The site on the cell shape-determining protein CcmA poses a mixed chemical problem. Its strands offer backbone groups for hydrogen bonding, while its side chains alternate between greasy and polar or charged. A binder must replace the water around both kinds of surface with suitable partners.

The target sequence is: MKNKFSENVTTLISKSTEINGDLHFSGTLEVEGKIRGNIYADPEVAAEVRIRESGLVQGEIKAPSVIVNGLVEGDIYSSEHIELAAKARVVGNVYYHLIEMVMGSEVNGSLCHRTPAELKPKQLDIQQEVQQDMQQTTVSSEIEAVVVEASKISN

The starting minibinder is: GLNFKSWKDNMKYYSKKFEEVAKEFGMTLEEAEKKATRFIMEPNPKDEGKEDIYIDFEIDGKTYRYKVN

The two are predicted to dock like this:
Amino acid sequence: MKNKFSENVTTLISKSTEINGDLHFSGTLEVEGKIRGNIYADPEVAAEVRIRESGLVQGEIKAPSVIVNGLVEGDIYSSEHIELAAKARVVGNVYYHLIEMVMGSEVNGSLCHRTPAELKPKQLDIQQEVQQDMQQTTVSSEIEAVVVEASKISN
Amino acid sequence: GLNFKSWKDNMKYYSKKFEEVAKEFGMTLEEAEKKATRFIMEPNPKDEGKEDIYIDFEIDGKTYRYKVN
């Protein structure tokens, strides 16, 4: 039998499926059904979550790559790349390194740019438990609507 | 960060670029707005904490990417 390099392993949560609880996965996770719980990618491998048009996630998503084309009610943490496709609806904050928003997408919450180091699972755990390394930056990360227009290229 | 309500809110924020594209391609502002397909925010290669922001337009089957910041 082969090695995994010859194809992507895909987990499909079909439209008729509802899951209550958290999912831990690697490879590609495609969600057409409903997940009431959080989705966590294995931090040691490349992984991608795809929320299809019929998909619903009620909980947070943490993965390097995320594509949303359905409904997410919760926060998204993407350390590499996130795409919000035309049917995407996010109710919550999106913490991203690189984001693409396709015409039609909507976010009801904040888009928060972070470096990959800030999005790594271990740093997120440290940030939730201990604030010592990040206490001085909390002031600058929350105010934004006006700053965006005037900031041109600030730090 | 940007206002996070919708694609349309982001387009209003960058309306001057849409006017420039409309003039460049000989179309109305409204037509140029309909040609926009993606809003991209990616890390600046010289300063990871900063972002470069682009808007893609699809005009006559070709994609044009404009930096807006």

All structures and binding effects here are computed, and only experiments could confirm them. Each design is compared with the reference, the best design so far. Substitutions are always in the 69-residue binder, and every higher residue number belongs to the target.

## Design 1

Would Leu2 to Phe, Phe39 to Leu and Gly49 to Lys compromise the binder's hold? Phe39, in the first strand, pairs its backbone with the target's Met101. In the loops, Gly49 grazes His113 and Leu2 has no steady contact.

Prediction: Unlikely; the hold tightens, and this becomes the reference. Leu39 keeps the backbone bond and also packs against Met101, perhaps fitting beside methionine better than a rigid ring does. Phe2 makes no steady contact and Lys49 only light ones, though no substitution is tested alone.

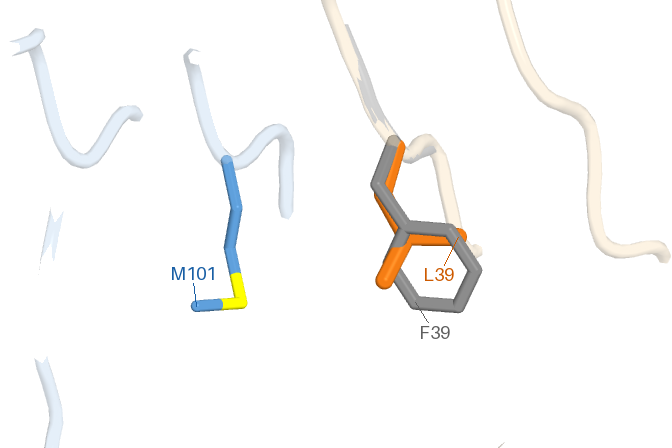
Phe39 to Leu beside Met101, with the old side chain gray, the new one orange and target residues blue. Throughout, dashed lines are the polar contacts of just the one model drawn; only those that persist from model to model count as bonds in the text.

## Design 2

Do Ser6 to Gly, Asn10 to Ile and Asp56 to Glu improve affinity? These positions, in the N-terminal loop, first helix and second strand, have no steady target contact.

Prediction: Yes, affinity improves, and all three carry forward. Gly6 brushes Ser105 and Glu106, and Ile10 brushes Met101. Phe2 and Lys5 gain backbone hydrogen bonds to Leu111 and Val107, and Phe2 packs on Leu111. Glycine's flexibility may let the loop settle along the target.

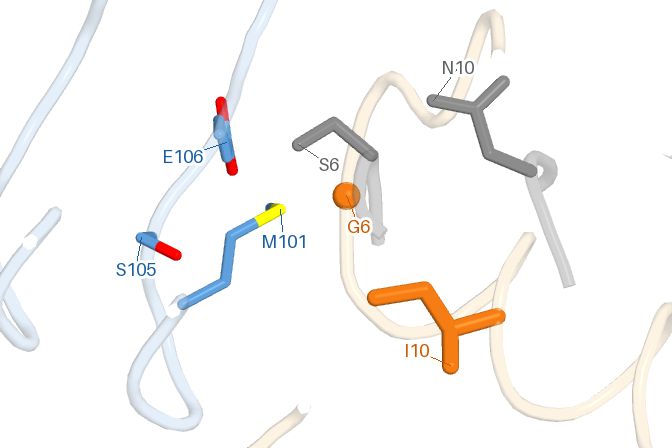
Ser6 to Gly and Asn10 to Ile, with Met101, Ser105 and Glu106.

## Design 3

Is a design with Lys5 to Leu, Glu42 to Ile and Glu51 to Tyr better, worse or tied? Lys5 bonds to Val107, and Glu42 rests on Leu98. Glu51, in the second strand, hydrogen-bonds to Tyr96 and packs against it and His113.

Prediction: Far worse. Leu5 and Ile42 preserve the old contacts, and Phe4 replaces Phe2 against Leu111. Tyr51 keeps His113 but loses Tyr96, suggesting that the carboxylate's hydrogen bond matters.

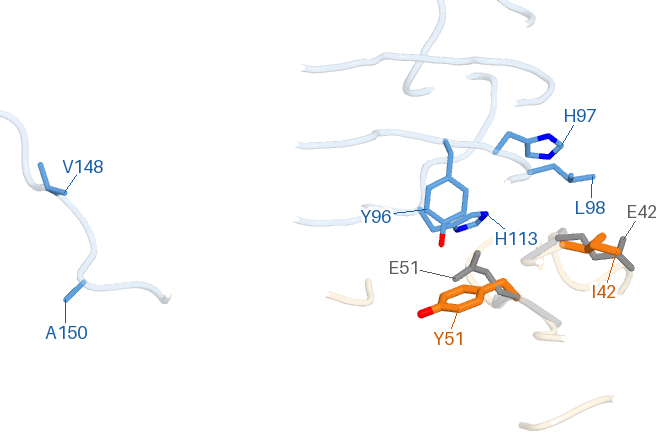
Glu51 to Tyr and Glu42 to Ile, with Tyr96, Leu98 and His113.

## Design 4

True or false: Gly1 to Asn, Phe2 to Tyr and Phe4 to Leu change binding very little. Phe2 bonds to and packs on Leu111, which Gly1 and Phe4 touch lightly.

Prediction: False; binding deteriorates. None of the new residues holds a steady contact, so the N-terminus appears to release the target's strand.

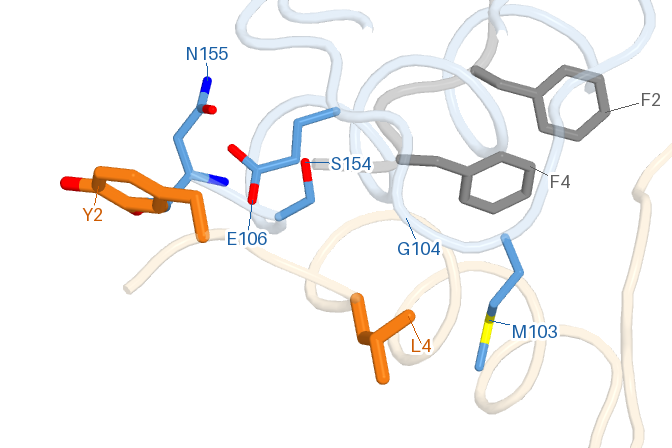
Phe2 to Tyr and Phe4 to Leu, with Met103, Gly104 and Glu106.

## Design 5

How would the binder fare with Gly1 to Ser, Glu33 to Gln and Glu42 to Gln? Gly1 grazes Leu111 and Cys112, Glu33 in the second helix grazes Met103, and Glu42 lies against Leu98.

Prediction: Likely better, making this the new reference. Ser1 packs on Cys112, Phe4 settles onto Leu111, and Arg38 shifts its packing from Val102 to Glu100. Both glutamines retain the old contacts. A better seated N-terminus may help, as may shedding negative charge against a site bearing glutamates.

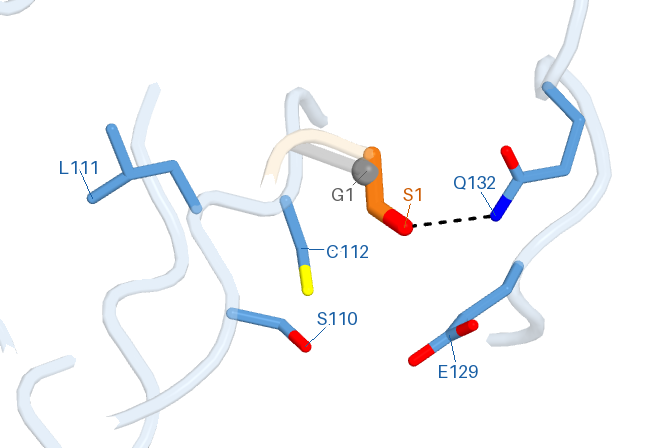
Gly1 to Ser, with Ser110, Leu111 and Cys112.

## Design 6

If the reference acquires Glu56 to Met, Thr63 to Phe and Arg65 to Trp, which way does binding move? These second- and third-strand residues have no steady target contact.

Prediction: Sharply downward, most likely. Trp65 reaches the target's terminal Asn155, but the binder shifts, losing the Arg38 salt bridge to Glu83 and the Trp7 hydrogen bond to Val102. Replacing polar residues with greasy ones may disturb the binder's own sheet.

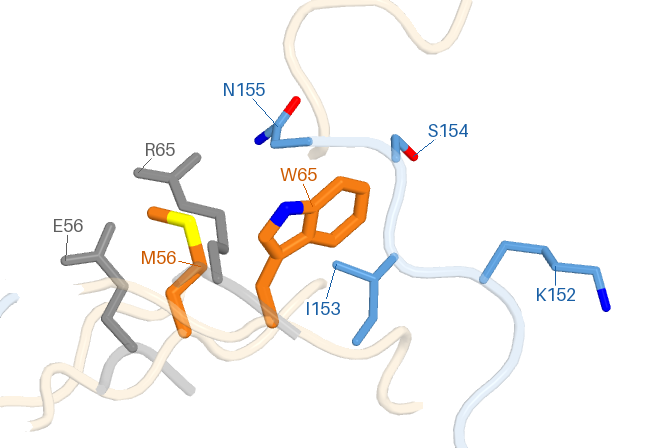
Arg65 to Trp and Glu56 to Met, with Lys152 through Asn155.

## Design 7

Would Pro43 to Ala, Glu48 to Lys and Arg65 to Trp loosen the binder's hold? Pro43, in the first strand, packs on His97 and Leu98. The loop residue Glu48 meets Thr115, while Arg65 has no steady partner.

Prediction: Yes, likely by a lot. The binder moves, Ala43 and Lys48 make only glancing contacts, and Phe4 leaves Leu111. Alanine may lack the surface and rigidity of proline, although Trp65, shared with the previous design, could also contribute.

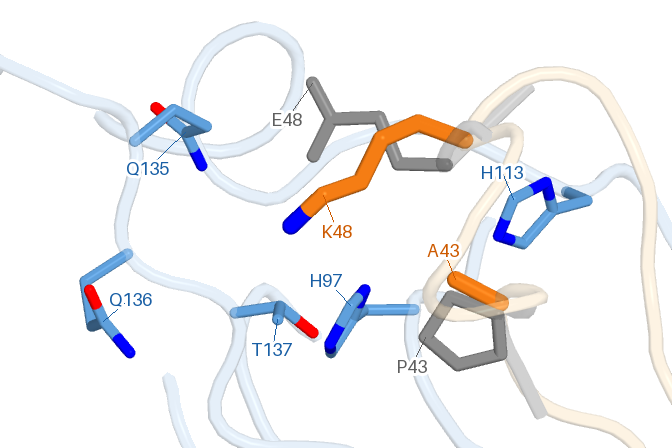
Glu48 to Lys and Pro43 to Ala, with His97 and His113.

## Design 8

Is affinity improved by Gln33 to Tyr, Pro43 to Tyr and Glu51 to Tyr? Gln33 skims Met103, Pro43 sits on His97 and Leu98, and Glu51 engages Tyr96 and His113.

Prediction: No, affinity drops steeply. Tyr43 gains a backbone bond to His97 and packs on His113 and Thr115, but leaves Leu98 as the binder shifts. Tyr51 again loses Tyr96, which the added contacts apparently cannot offset.

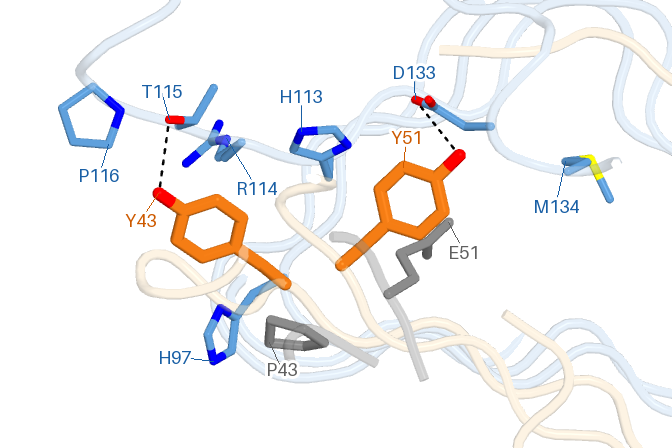
Pro43 to Tyr and Glu51 to Tyr, with His97, His113 and Thr115.

## Design 9

Better, worse or tied: Trp7 to Tyr, Gln33 to Met and Thr37 to Asp? Trp7, in the first helix, hydrogen-bonds to the Val102 backbone and packs on Val102 and Met103. Gln33 brushes Met103, and Thr37 pairs backbones with it.

Prediction: Much worse. Met33 and Asp37 keep their contacts. Tyr7 still packs but lacks the hydrogen bond, plausibly because its hydroxyl cannot sit where the indole NH does. The binder shifts, and the N-terminus loses Ser110 and Leu111.

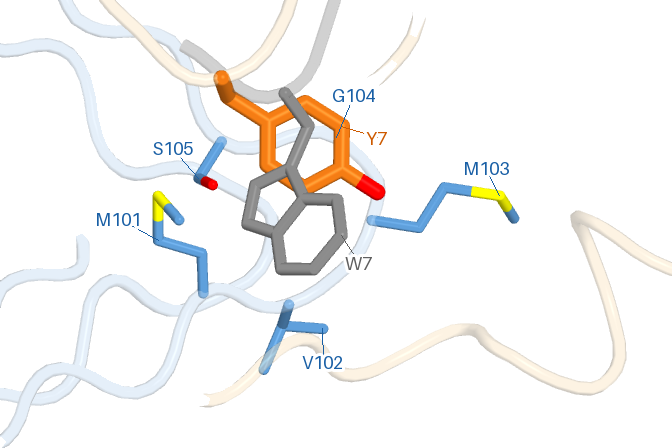
Trp7 to Tyr, with Met101, Val102 and Met103.

## Design 10

True or false: Phe4 to Asp, Glu56 to Leu and Arg65 to Thr leave binding nearly unchanged. Only Phe4 has a steady contact, on Leu111.

Prediction: False; binding deteriorates greatly. Asp4 merely grazes Val107 and Asn108, and Phe2 and Met41 also lose Leu111 as the binder moves. A charged group probably suits this greasy patch poorly.

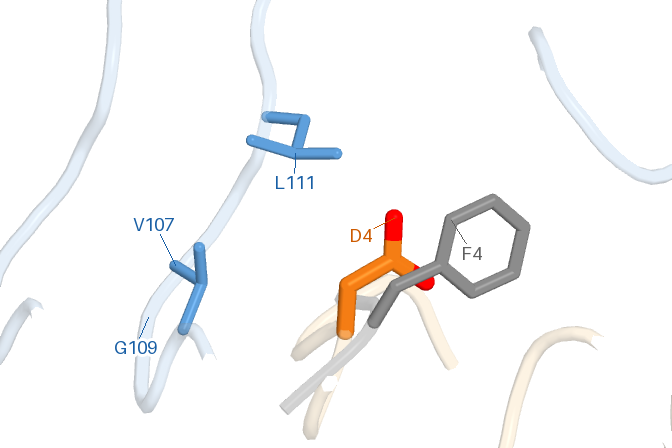
Phe4 to Asp, with Val107, Gly109 and Leu111.

## Design 11

How would Phe4 to Val, Gly6 to Leu and Glu24 to Gln compare with the reference? Phe4 lies on Leu111, Gly6 skims Ser105 and Glu106, and Glu24, in the first helix, has no steady contact.

Prediction: Likely worse. Neither Val4 nor Leu6 holds the target, and in the shifted complex Phe2 and Asn3 lose their hydrogen bonds to Leu111 and Ser110. Valine may be too short, or leucine may restrict the loop.

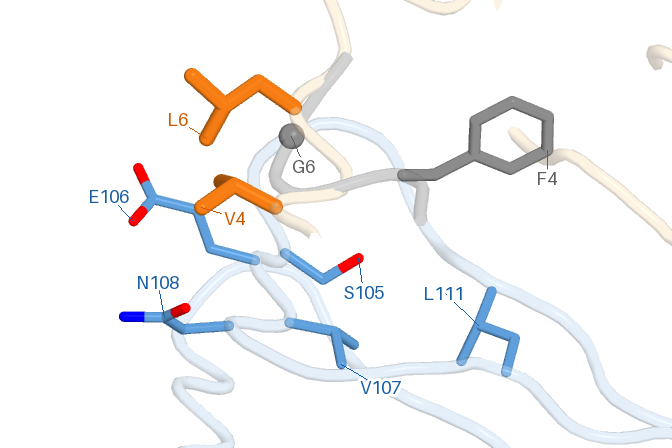
Gly6 to Leu and Phe4 to Val, with Ser105, Glu106 and Leu111.

## Design 12

Where does binding go with Ile10 to Val, Arg38 to Thr and Lys49 to Glu? Ile10 packs on Met101, Arg38 in the first strand forms salt bridges with Glu83 and Glu100, and Lys49 brushes His113 and Thr115.

Prediction: Downward, most likely. Thr38 still touches Glu100 but cannot form salt bridges, the shorter Val10 loses Met101, and Met11 leaves Met103. Lost charge pairing and thinner packing are both plausible causes.

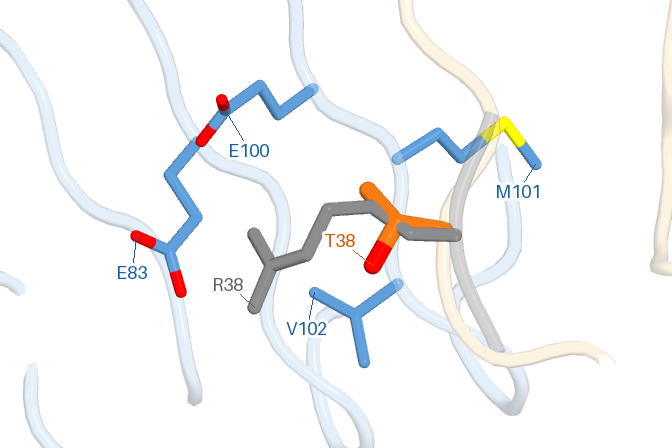
Arg38 to Thr, with Glu83 and Glu100.

## Design 13

Would Glu24 to Gln, Thr63 to Val and Tyr66 to Gln weaken the binder's hold? None of these helix and third-strand residues steadily touches the target.

Prediction: Unlikely; the hold stays about the same, and the reference stands. The new residues also stay clear. This suggests that the loop substitutions, rather than Gln24, account for design 11.

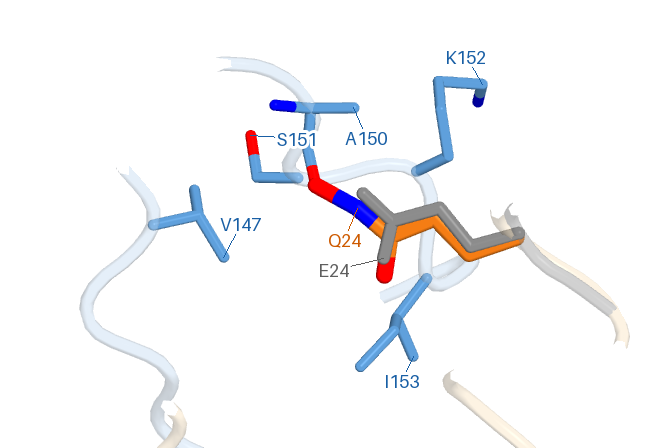
Glu24 to Gln, with Val147, Ala150 and Ile153.

## Design 14

Does affinity rise with Asn3 to Asp, Glu24 to Gly and Lys67 to Tyr? Asn3 hydrogen-bonds to Ser110, while the others lack steady contacts.

Prediction: No, affinity drops. Asp3 keeps the bond, so the contacts do not explain the result. Glycine may destabilize the first helix.

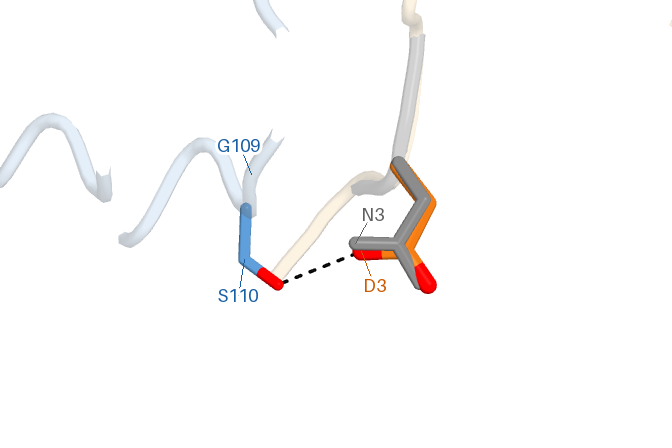
Asn3 to Asp, with Gly109 and Ser110.

## Design 15

Do Phe2 to Gln, Tyr66 to Ile and Val68 to Ile make a better, worse or tied design? Phe2 bonds through its backbone to Leu111, and the two C-terminal residues have no steady partners.

Prediction: Far worse. The binder shifts and Phe4 takes over the Leu111 bond, suggesting that the loop slips out of register. Asn3 and Trp7 lose their hydrogen bonds, and Met11 leaves Met103.

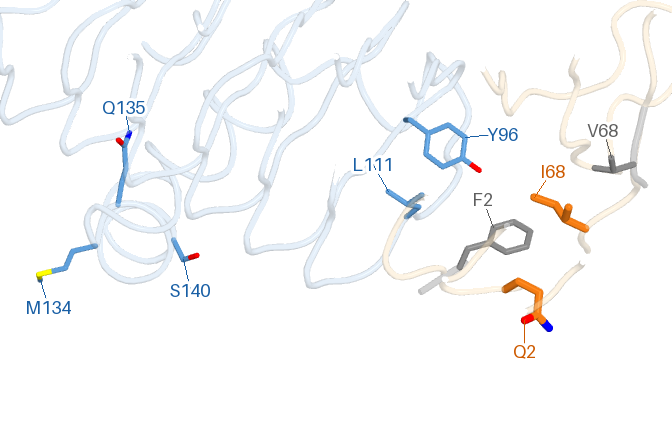
Phe2 to Gln and Val68 to Ile, with Tyr96 and Leu111.

## Design 16

True or false: Met41 to Ile, Gln42 to His and Val68 to Leu hardly affect binding. Met41, in the first strand, pairs backbones with Ile99 and packs on Tyr96, Ile99 and Leu111. Gln42 rests on Leu98, and Val68 has no steady contact.

Prediction: False; binding deteriorates. His42 keeps Leu98, but Ile41 trades Leu111 for Met101, perhaps lacking methionine's reach. The binder shifts, Phe2 and Lys5 lose their backbone bonds, and Trp7 bonds to Ser105 instead of Val102.

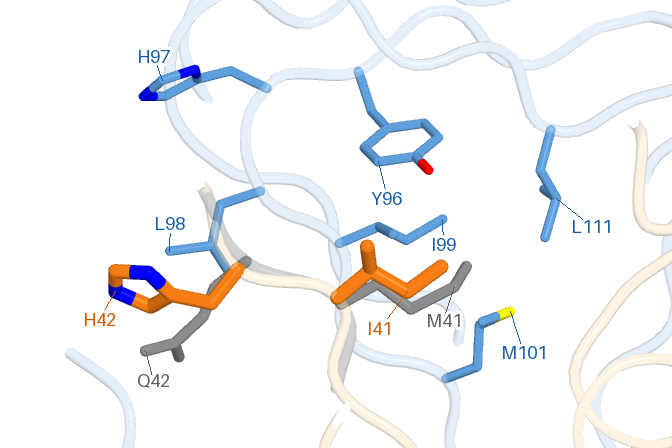
Met41 to Ile and Gln42 to His, with Tyr96, Leu98, Ile99 and Leu111.

## What the target wants

Design 5, which also carries the substitutions of designs 1 and 2, is best overall and is predicted to bind far better than the start.

Its sequence is: SFNFKGWKDIMKYYSKKFEEVAKEFGMTLEEAQKKATRLIMQPNPKDEKKEDIYIEFEIDGKTYRYKVN

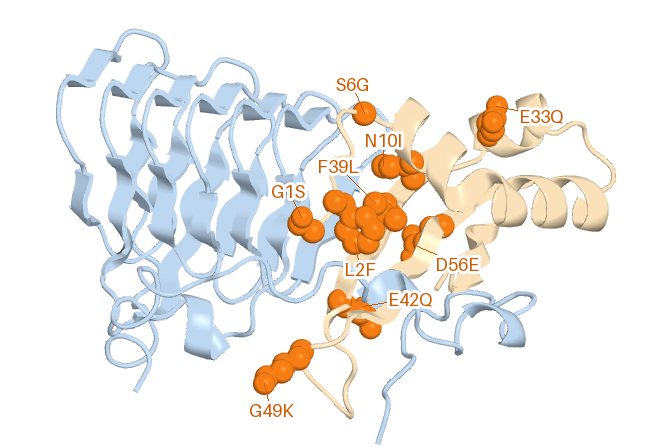
The final complex, with the target pale blue, the binder pale orange and the substituted side chains as orange spheres.

The predictions favor backbone pairing along two stretches: binder positions 37, 39 and 41 with the target's Met103, Met101 and Ile99, and positions 2 and 5 with Leu111 and Val107. They favor Phe2 and Phe4 in the N-terminal loop, with small residues at 1 and 6. Hydrophobic Ile10, Met11 and Leu39 cover the target's methionines, long Met41 reaches Leu111, and compact Pro43 fits His97 and Leu98.

The favored polar anchors are Trp7 for the Val102 backbone, positively charged Arg38 for Glu83 and Glu100, and Glu51 for Tyr96. The predictions discourage shrinking or charging position 4, putting tyrosine at 7 or 51, and loading the binder's second and third strands with bulky greasy residues. Because substitutions are always tested in groups, each preference remains an inference.